How can a small protein hold on to a surface where oily side chains lie among charged ones? Covering nonpolar groups is generally favorable, but taking water away from a charge is costly unless a partner replaces it. This is the problem posed by a largely helical site on a group 1 truncated hemoglobin from Pseudomonas.

The target's sequence is MGRSLWLILAFSLSLLVGCAQQPSKDDSIYQDLGQRAGIQKIVEGMLLRVAKDDRIYKYFAKVDIVRVRDKLVEKFCADAGGPCTYTGDSLAEAHKGMHLSRSDFNALVENLIESMNEQHIPVTTQNRFIARLAPQRGEVIEK

The starting design, a 70-residue minibinder, is DEEYEERMRAIRRSMRELEEELEEVEEELEETGGDGEEAEELRERIRRIERRMRVLVRKSIVLQIDHADQ

A model of the two together, with the target as the first chain:
């Protein structure tokens, strides 16, 4: 009786320790971007800059900007390691038929960088975040 | 609300008017053969139309964000 209870308690304690080790380090970009609220300021700043960018403003002329903002906040939060779930279409499906060029994508990234500069995000944090986005480039270009 | 919807309709109407003007000016530019003083005046007019369209896109973005945050 008592030996079996000790084994059950020891097993349960191991599970608790395992759970406690996982979340904090994976969300450091999310914290450094200023959590969800900071990410929303970055996304809103990016969209305001895009509206003045002759290269790409046309892609945003007839879209639901609030939906775009909210989906970008979810996406960036999740990519930064935050406690968010992206609920939009796949990047490939969301950009289907737009035919974005490599230079269009570069213009989007430039506007994101300038928005992060306005929010005083350290360059090291910006580079870490952009590195999380870079592998997804192929899901956006020439769709 | 009713004020928001009226403002959005006004922006969409102004955008359509600029798109129609842009198409007309682009047709005139093509008829000139793309060369000379007349063509340059039409290109300058195109640039003015495009600047006005960018202002409307910015107003639309600001208005939508402000409304959603209420």
């Amino acid at each position: 009786m008592g030996r079996s209870l000790w084994l059950i308690l020891a097993f349960s304690l191991s599970l608790l320790v395992g759970c406690a080790q996982q979340p904090s380090k994976d969300d450091s970009i999310y914290q450094d971007l200023g959590q969800r609220a900071g990410i929303q300021k970055i996304v809103e700043g990016m969209l305001l800059r895009v509206a003045k960018d002759d290269r790409i403003y046309k892609y945003f002329a007839k879209v639901d900007i609030v939906r775009v903002r909210d989906k970008l906040v979810e996406k960036f939060c999740a990519d930064a390691g935050g406690p968010c779930t992206y609920t939009g279409d796949s990047l490939a499906e969301a950009h289907k038929g737009m035919h974005l060029s490599r230079s269009d994508f570069n213009a989007l990234v430039e506007n994101l960088i300038e928005s992060m500069n306005e929010q005083h995000i350290p360059v090291t944090t910006q580079n870490r975040f952009i590195a999380r986005l870079a592998p997804q480039r192929g899901e956006v270009i020439e769709k | 609300d009713e004020e928001y919807e009226e403002r959005m309709r006004a922006i969409r109407r102004s955008m359509r008017e600029l798109e129609e003007e842009l198409e007309e000016v682009e047709e005139e530019l093509e008829e000139t053969g793309g060369d000379g003083e007349e063509a340059e005046e039409l290109r300058e007019r195109i640039r003015r139309i495009e600047r006005r369209m960018r202002v409307l896109v910015r107003k639309s973005i600001v208005l939508q964000i402000d409304h959603a945050d209420q």

All structures and gains or losses in binding described here are a computer model's predictions, and none has been measured. Each round alters the template, meaning the best design so far, and is compared with it. Changes always refer to binder residues.

What does I65N do in the binder's second helix? The starting design has no reliably predicted pose, so the isoleucine has no known partners. The variant comes out behind in the prediction and is dropped. It has no settled pose either, leaving no contacts to explain the effect of this small polar amide.

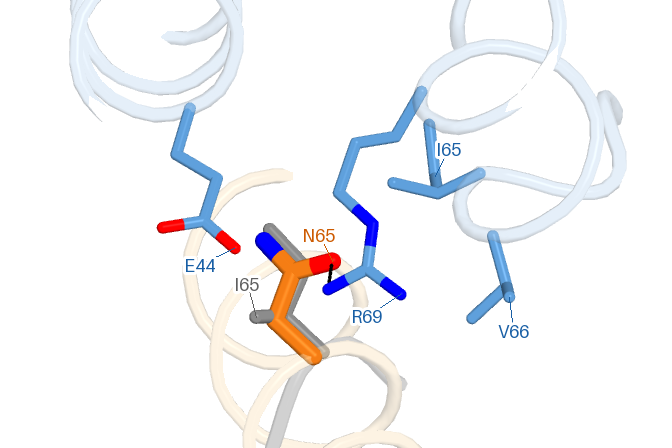
I65N is shown near target E44, I65, V66 and R69, with the old side chain gray, the new one orange and target residues blue, as in the other close-ups. Here and below, any dashes link polar atoms that lie close in one sampled model; only those that persist from model to model count as bonds in the text.

How does R58W fare on the same helix? The arginine likewise has no contacts that can be trusted. Tryptophan scores below it, and the starting design stays. Trading a positive charge for a large ring leaves the placement uncertain, so the structure offers no reason.

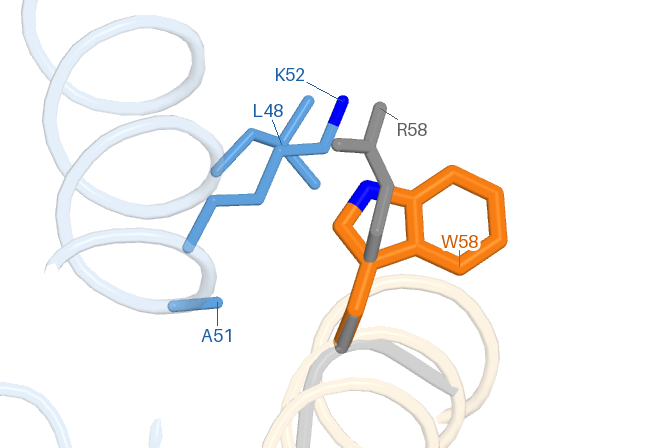
R58W is shown beside target L48, A51 and K52.

What happens when V57L and I65F are made together? Both enlarge nonpolar residues of the second helix whose partners are still undefined. The pair comes out ahead in the prediction and becomes the template.

There is now a credible pose. Binder L57 rests against target A51, Y57, F60 and A61, while binder F65 lies against target E44, L47, I65, V66 and R69. Covering these mostly nonpolar patches probably anchors the helix, though the credit cannot be divided between the changes.

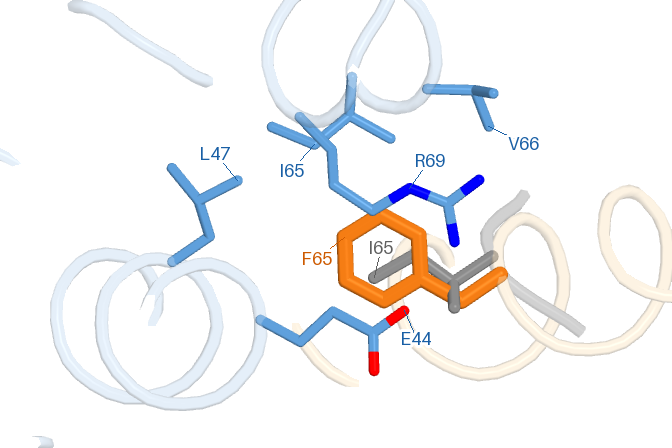
I65F is shown among target E44, L47, I65, V66 and R69.

What follows from adding a hydroxyl to that ring with F65Y? The phenylalanine sits against target L47, I65 and V66, flanked by E44 and R69. Tyrosine scores far below it, so F65 stays. The pose becomes uncertain, perhaps because the hydroxyl has too little room or would be buried without a hydrogen-bond partner.

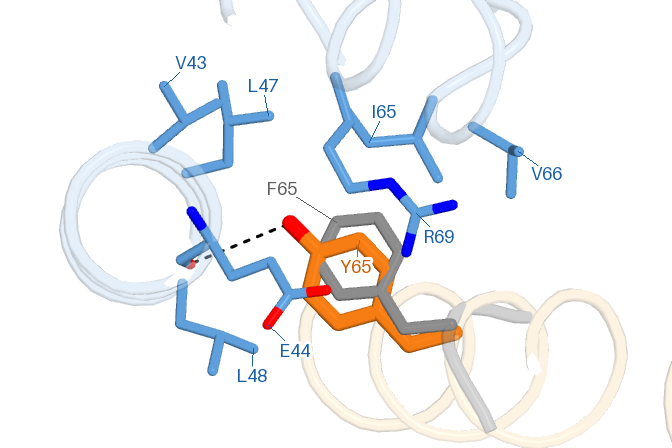
F65Y is shown with target V43, E44, L47, L48, I65, V66 and R69.

What is the joint effect of E19L and R54N? Binder E19, on the first helix, forms a salt bridge with target loop residue K62, and binder R54, on the second, leans on target K52, D54 and Y57. The variant falls behind in the prediction and is set aside. It has no dependable pose. Losing the salt bridge or the arginine's long reach could be responsible, and this round cannot separate them.

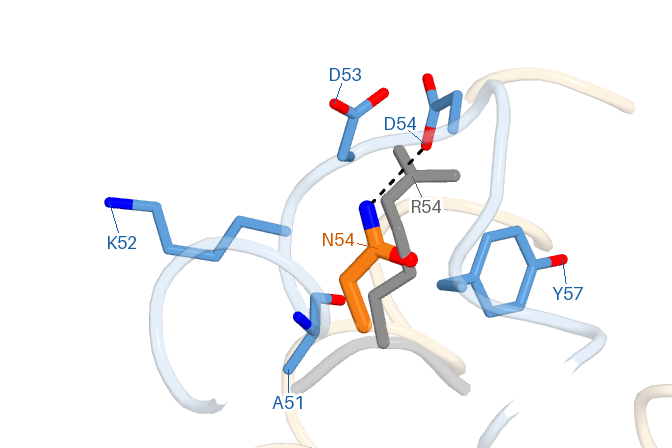
R54N is shown near target A51, K52, D53, D54 and Y57.

How does R58T affect the interface? The binder's arginine presses against target A51 and K52, bringing its positive charge close to the lysine's. This variant scores far above the template and replaces it.

The threonine only grazes target L48, A51 and K52, so the likely benefit is relief from repulsion and crowding. Tryptophan also removed the charge without helping, but it is bulky and was tried in a design with no settled pose.

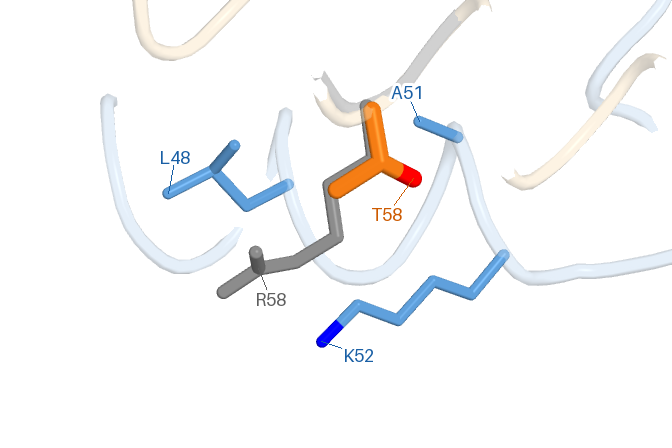
R58T is shown beside target L48, A51 and K52.

What does L57M make of the neighboring position? In the current template, the leucine touches target A51, Y57 and A61. Methionine comes out far behind in the prediction, and L57 is kept.

The methionine retains those partners and reaches target F60. Elsewhere, binder V62 meets target L48 and binder D69 hydrogen-bonds to target Q40. These additions do not explain the loss, although a compact, branched leucine may fit better than a flexible chain.

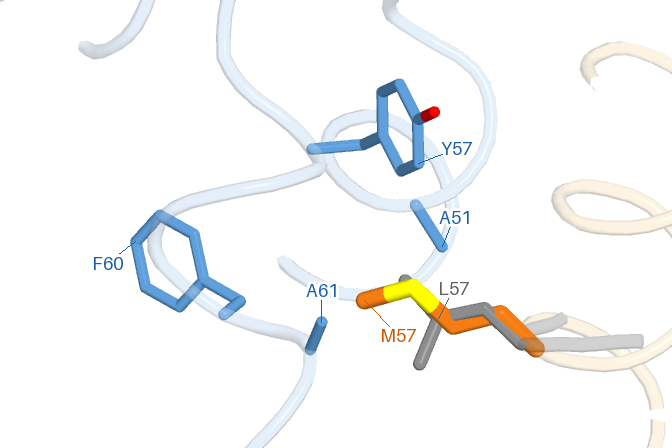
L57M is shown among target A51, Y57, F60 and A61.

And what of a large ring here, with L57W? It replaces the same leucine, nestled against target A51, Y57 and A61. The design scores far below the template and is discarded.

The tryptophan touches target A51, F60 and A61 but leaves Y57. The salt bridges from binder E19 to target K62 and binder E50 to target K58 disappear. Binder R54 trades packing on target D54 for a salt bridge, and binder V62 and D69 gain the same contacts as with methionine. The ring's bulk plausibly shifts the binder.

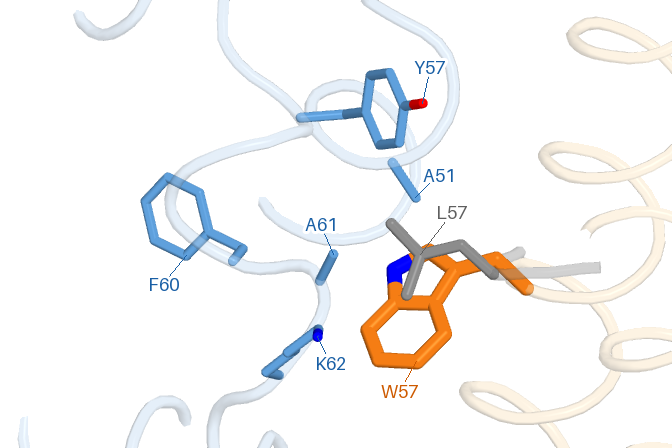
L57W is shown with target A51, Y57, F60, A61 and K62.

What does shortening a side chain with Q64A do? This glutamine of the second helix lies against target I65. The variant comes out about level in the prediction, so the template is unchanged. Alanine just brushes target I65 and V66, while binder M53 picks up target Y57 and binder L57 picks up F60. The glutamine's amide appears to contribute little.

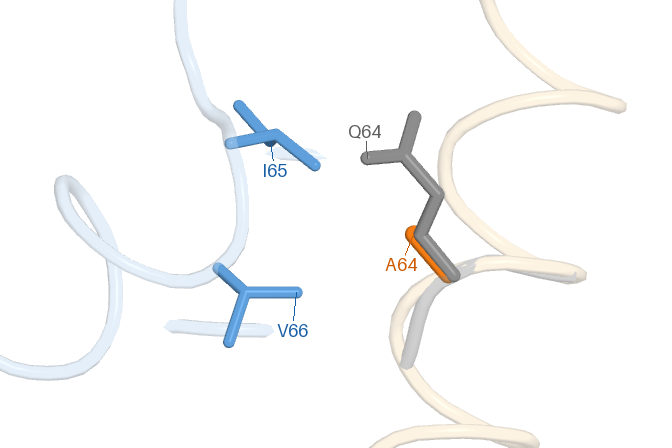
Q64A is shown next to target I65 and V66.

How does enlarging it with Q64F compare? Again, the change removes the glutamine that rests on target I65. Phenylalanine scores far below the template and is not kept. No reliable pose remains. Since alanine is tolerated, the probable trouble is finding room for a rigid ring.

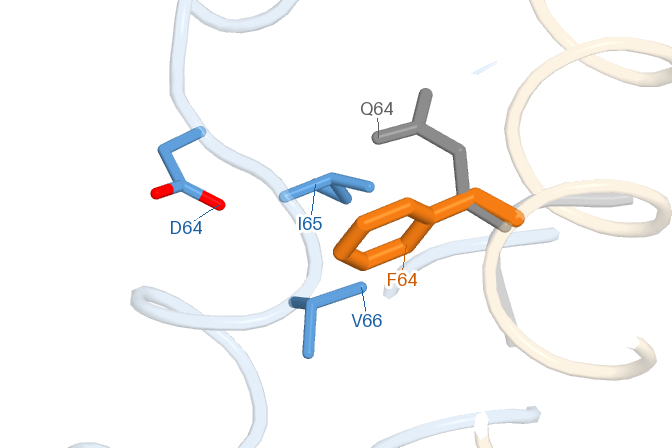
Q64F is laid onto the earlier design's pose, near target D64, I65 and V66.

What comes of combining I61W and Q64V? Binder I61 sits against target L48 and I65, and binder Q64 shares the latter partner. The prediction puts the pair far behind, and neither change is carried forward.

Binder W61 contacts target L47, A51, F60 and I65, and V64 contacts target I65 and V66. Binder T58 gains target K52, and binder V62 and F65 gain L48, but F65 loses V66. The tryptophan may displace F65, although the valine could equally be at fault.

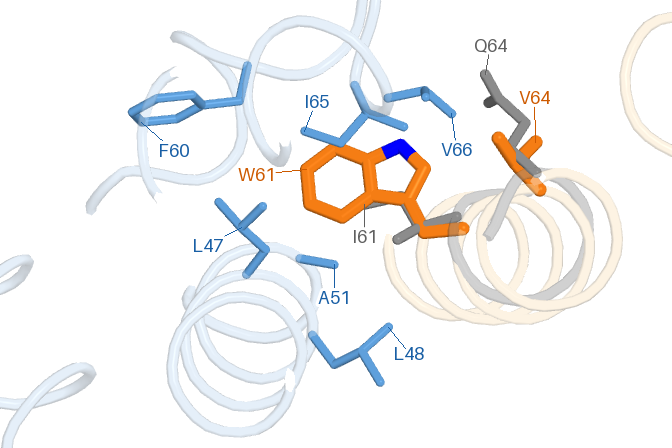
I61W and Q64V are shown with target L47, L48, A51, F60, I65 and V66.

What does R54S do by itself? The binder's arginine stretches along target K52, D54 and Y57. Serine scores far below it, so R54 remains. The serine makes a hydrogen bond to the backbone of target A51, which apparently cannot replace the long side chain's packing or its positive charge near D54. This also fits the earlier loss involving R54N.

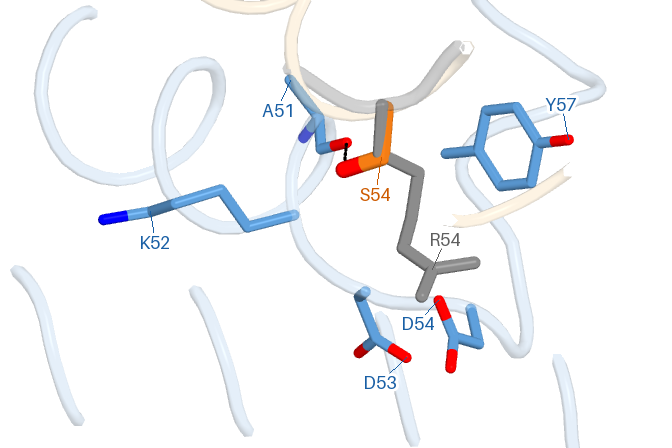
R54S is shown near target A51, K52, D53, D54 and Y57.

How does the single ring of L57F suit its surroundings? The leucine it replaces meets target A51, Y57 and A61. This variant lands far behind in the prediction, and leucine stays.

Phenylalanine adds target F60 to those partners, and binder D69 bonds to target Q40, but the bridge from binder E50 to target K58 is lost. Methionine, tryptophan and phenylalanine all reach F60 and all fare much worse, suggesting that shape matters more here than extra contact.

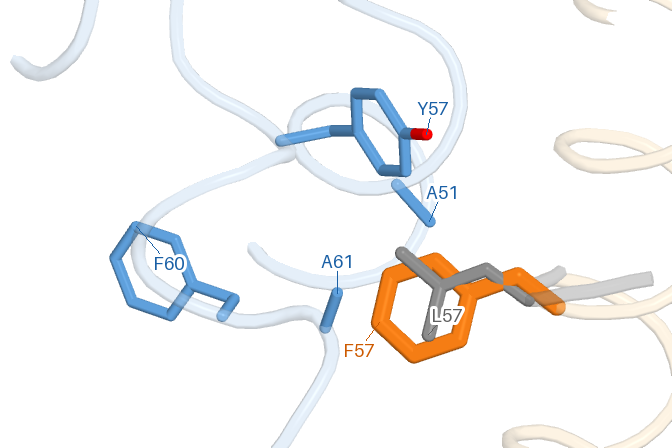
L57F is shown among target A51, Y57, F60 and A61.

What happens with I61M? The isoleucine, branched close to the binder's backbone, touches target L48 and I65. Methionine scores above it and enters the template.

Binder M61 lies against target L47, A51 and I65. Binder V62 and F65 now cover target L48, and binder T58 settles against K52. The variant containing W61 made similar gains, but here F65 keeps its hold on target V66. A slim, flexible chain may fill this space without disturbing its neighbors.

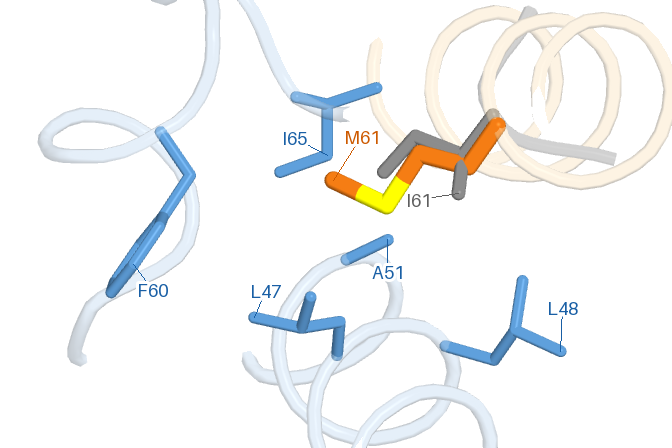
I61M is shown with target L47, L48, A51, F60 and I65.

What is the effect of L42A, earlier in the second helix? This leucine has no lasting contact with the target. The variant scores about the same as the template, which keeps L42. Alanine makes no steady contact either, consistent with a position outside the interface.

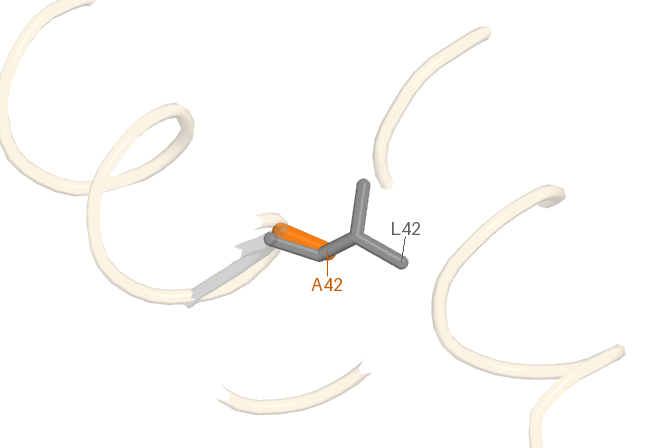
L42A is shown with no target residue close enough to be drawn.

How do M61T and F65G fare together? Binder M61 covers target L47, A51 and I65, while F65 spans target E44, L47, L48, I65, V66 and R69. The pair comes out far behind in the prediction and is dropped. The pose is no longer trustworthy. Much nonpolar surface is gone and glycine tends to loosen helices, but either change could account for the loss.

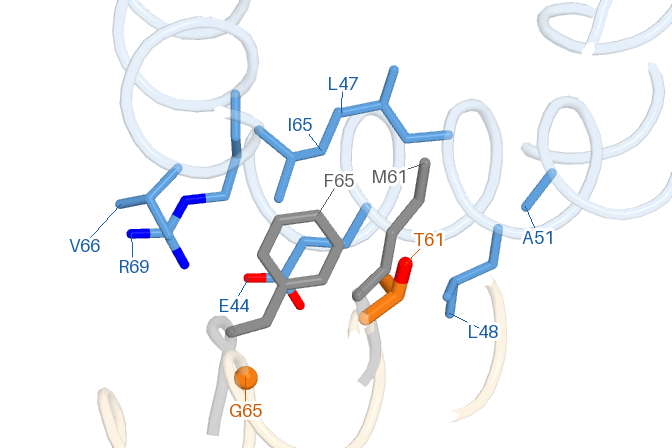
M61T and F65G are laid onto the earlier design's pose, with target E44, L47, L48, A51, I65, V66 and R69.

What does D69N do near the binder's C-terminus? The aspartate hydrogen-bonds to target Q40 and forms a salt bridge with target R69, while lying close to the negative E44. Asparagine scores above it and is adopted.

Binder N69 hydrogen-bonds to target Q40, E44 and R69. A neutral amide can both donate and accept hydrogen bonds, so turning the repulsion from E44 into a bond probably outweighs the lost salt bridge.

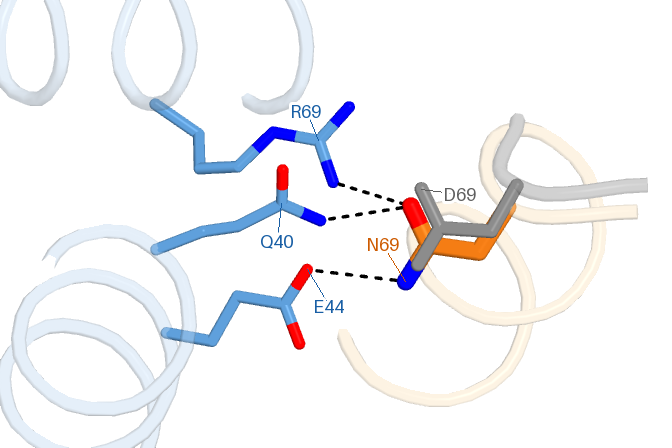
D69N is shown with target Q40, E44 and R69.

This design is the best overall. It carries V57L, R58T, I61M, I65F and D69N, scores far above the start and has a confidently predicted interface.

Its sequence is DEEYEERMRAIRRSMRELEEELEEVEEELEETGGDGEEAEELRERIRRIERRMRVLLTKSMVLQFDHANQ

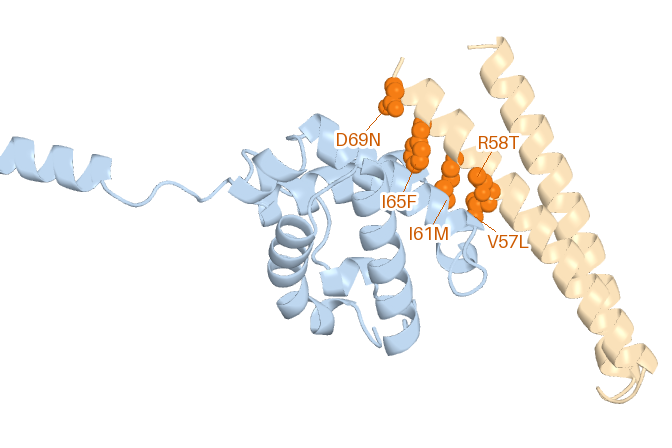
The final complex is shown with the target pale blue, the binder pale orange and the side chains that differ from the start as orange spheres.

For this target, the predictions favor a helix with a closely fitted nonpolar face. That means leucine at binder position 57 against target A51, Y57 and A61, methionine at 61 against target L47, A51 and I65, and phenylalanine at 65 over target L47, L48, I65 and V66. Binder V62 and A68 extend this face.

Around it, they favor a long arginine at binder position 54, a small neutral residue at 58 beside target K52, and an amide at 69 between the opposite charges of target E44 and R69. Binder E19 and E50 supply salt bridges to target K62 and K58, though neither was tested alone. Binder positions 42 and 64 tolerate alanine.

The predictions argue against placing like charges together, shortening binder R54, using methionine or rings at 57, putting a large ring at 64, or adding polarity at 65. Extra contacts alone are a poor guide here, since several variants gain them and still fall far behind in predicted binding.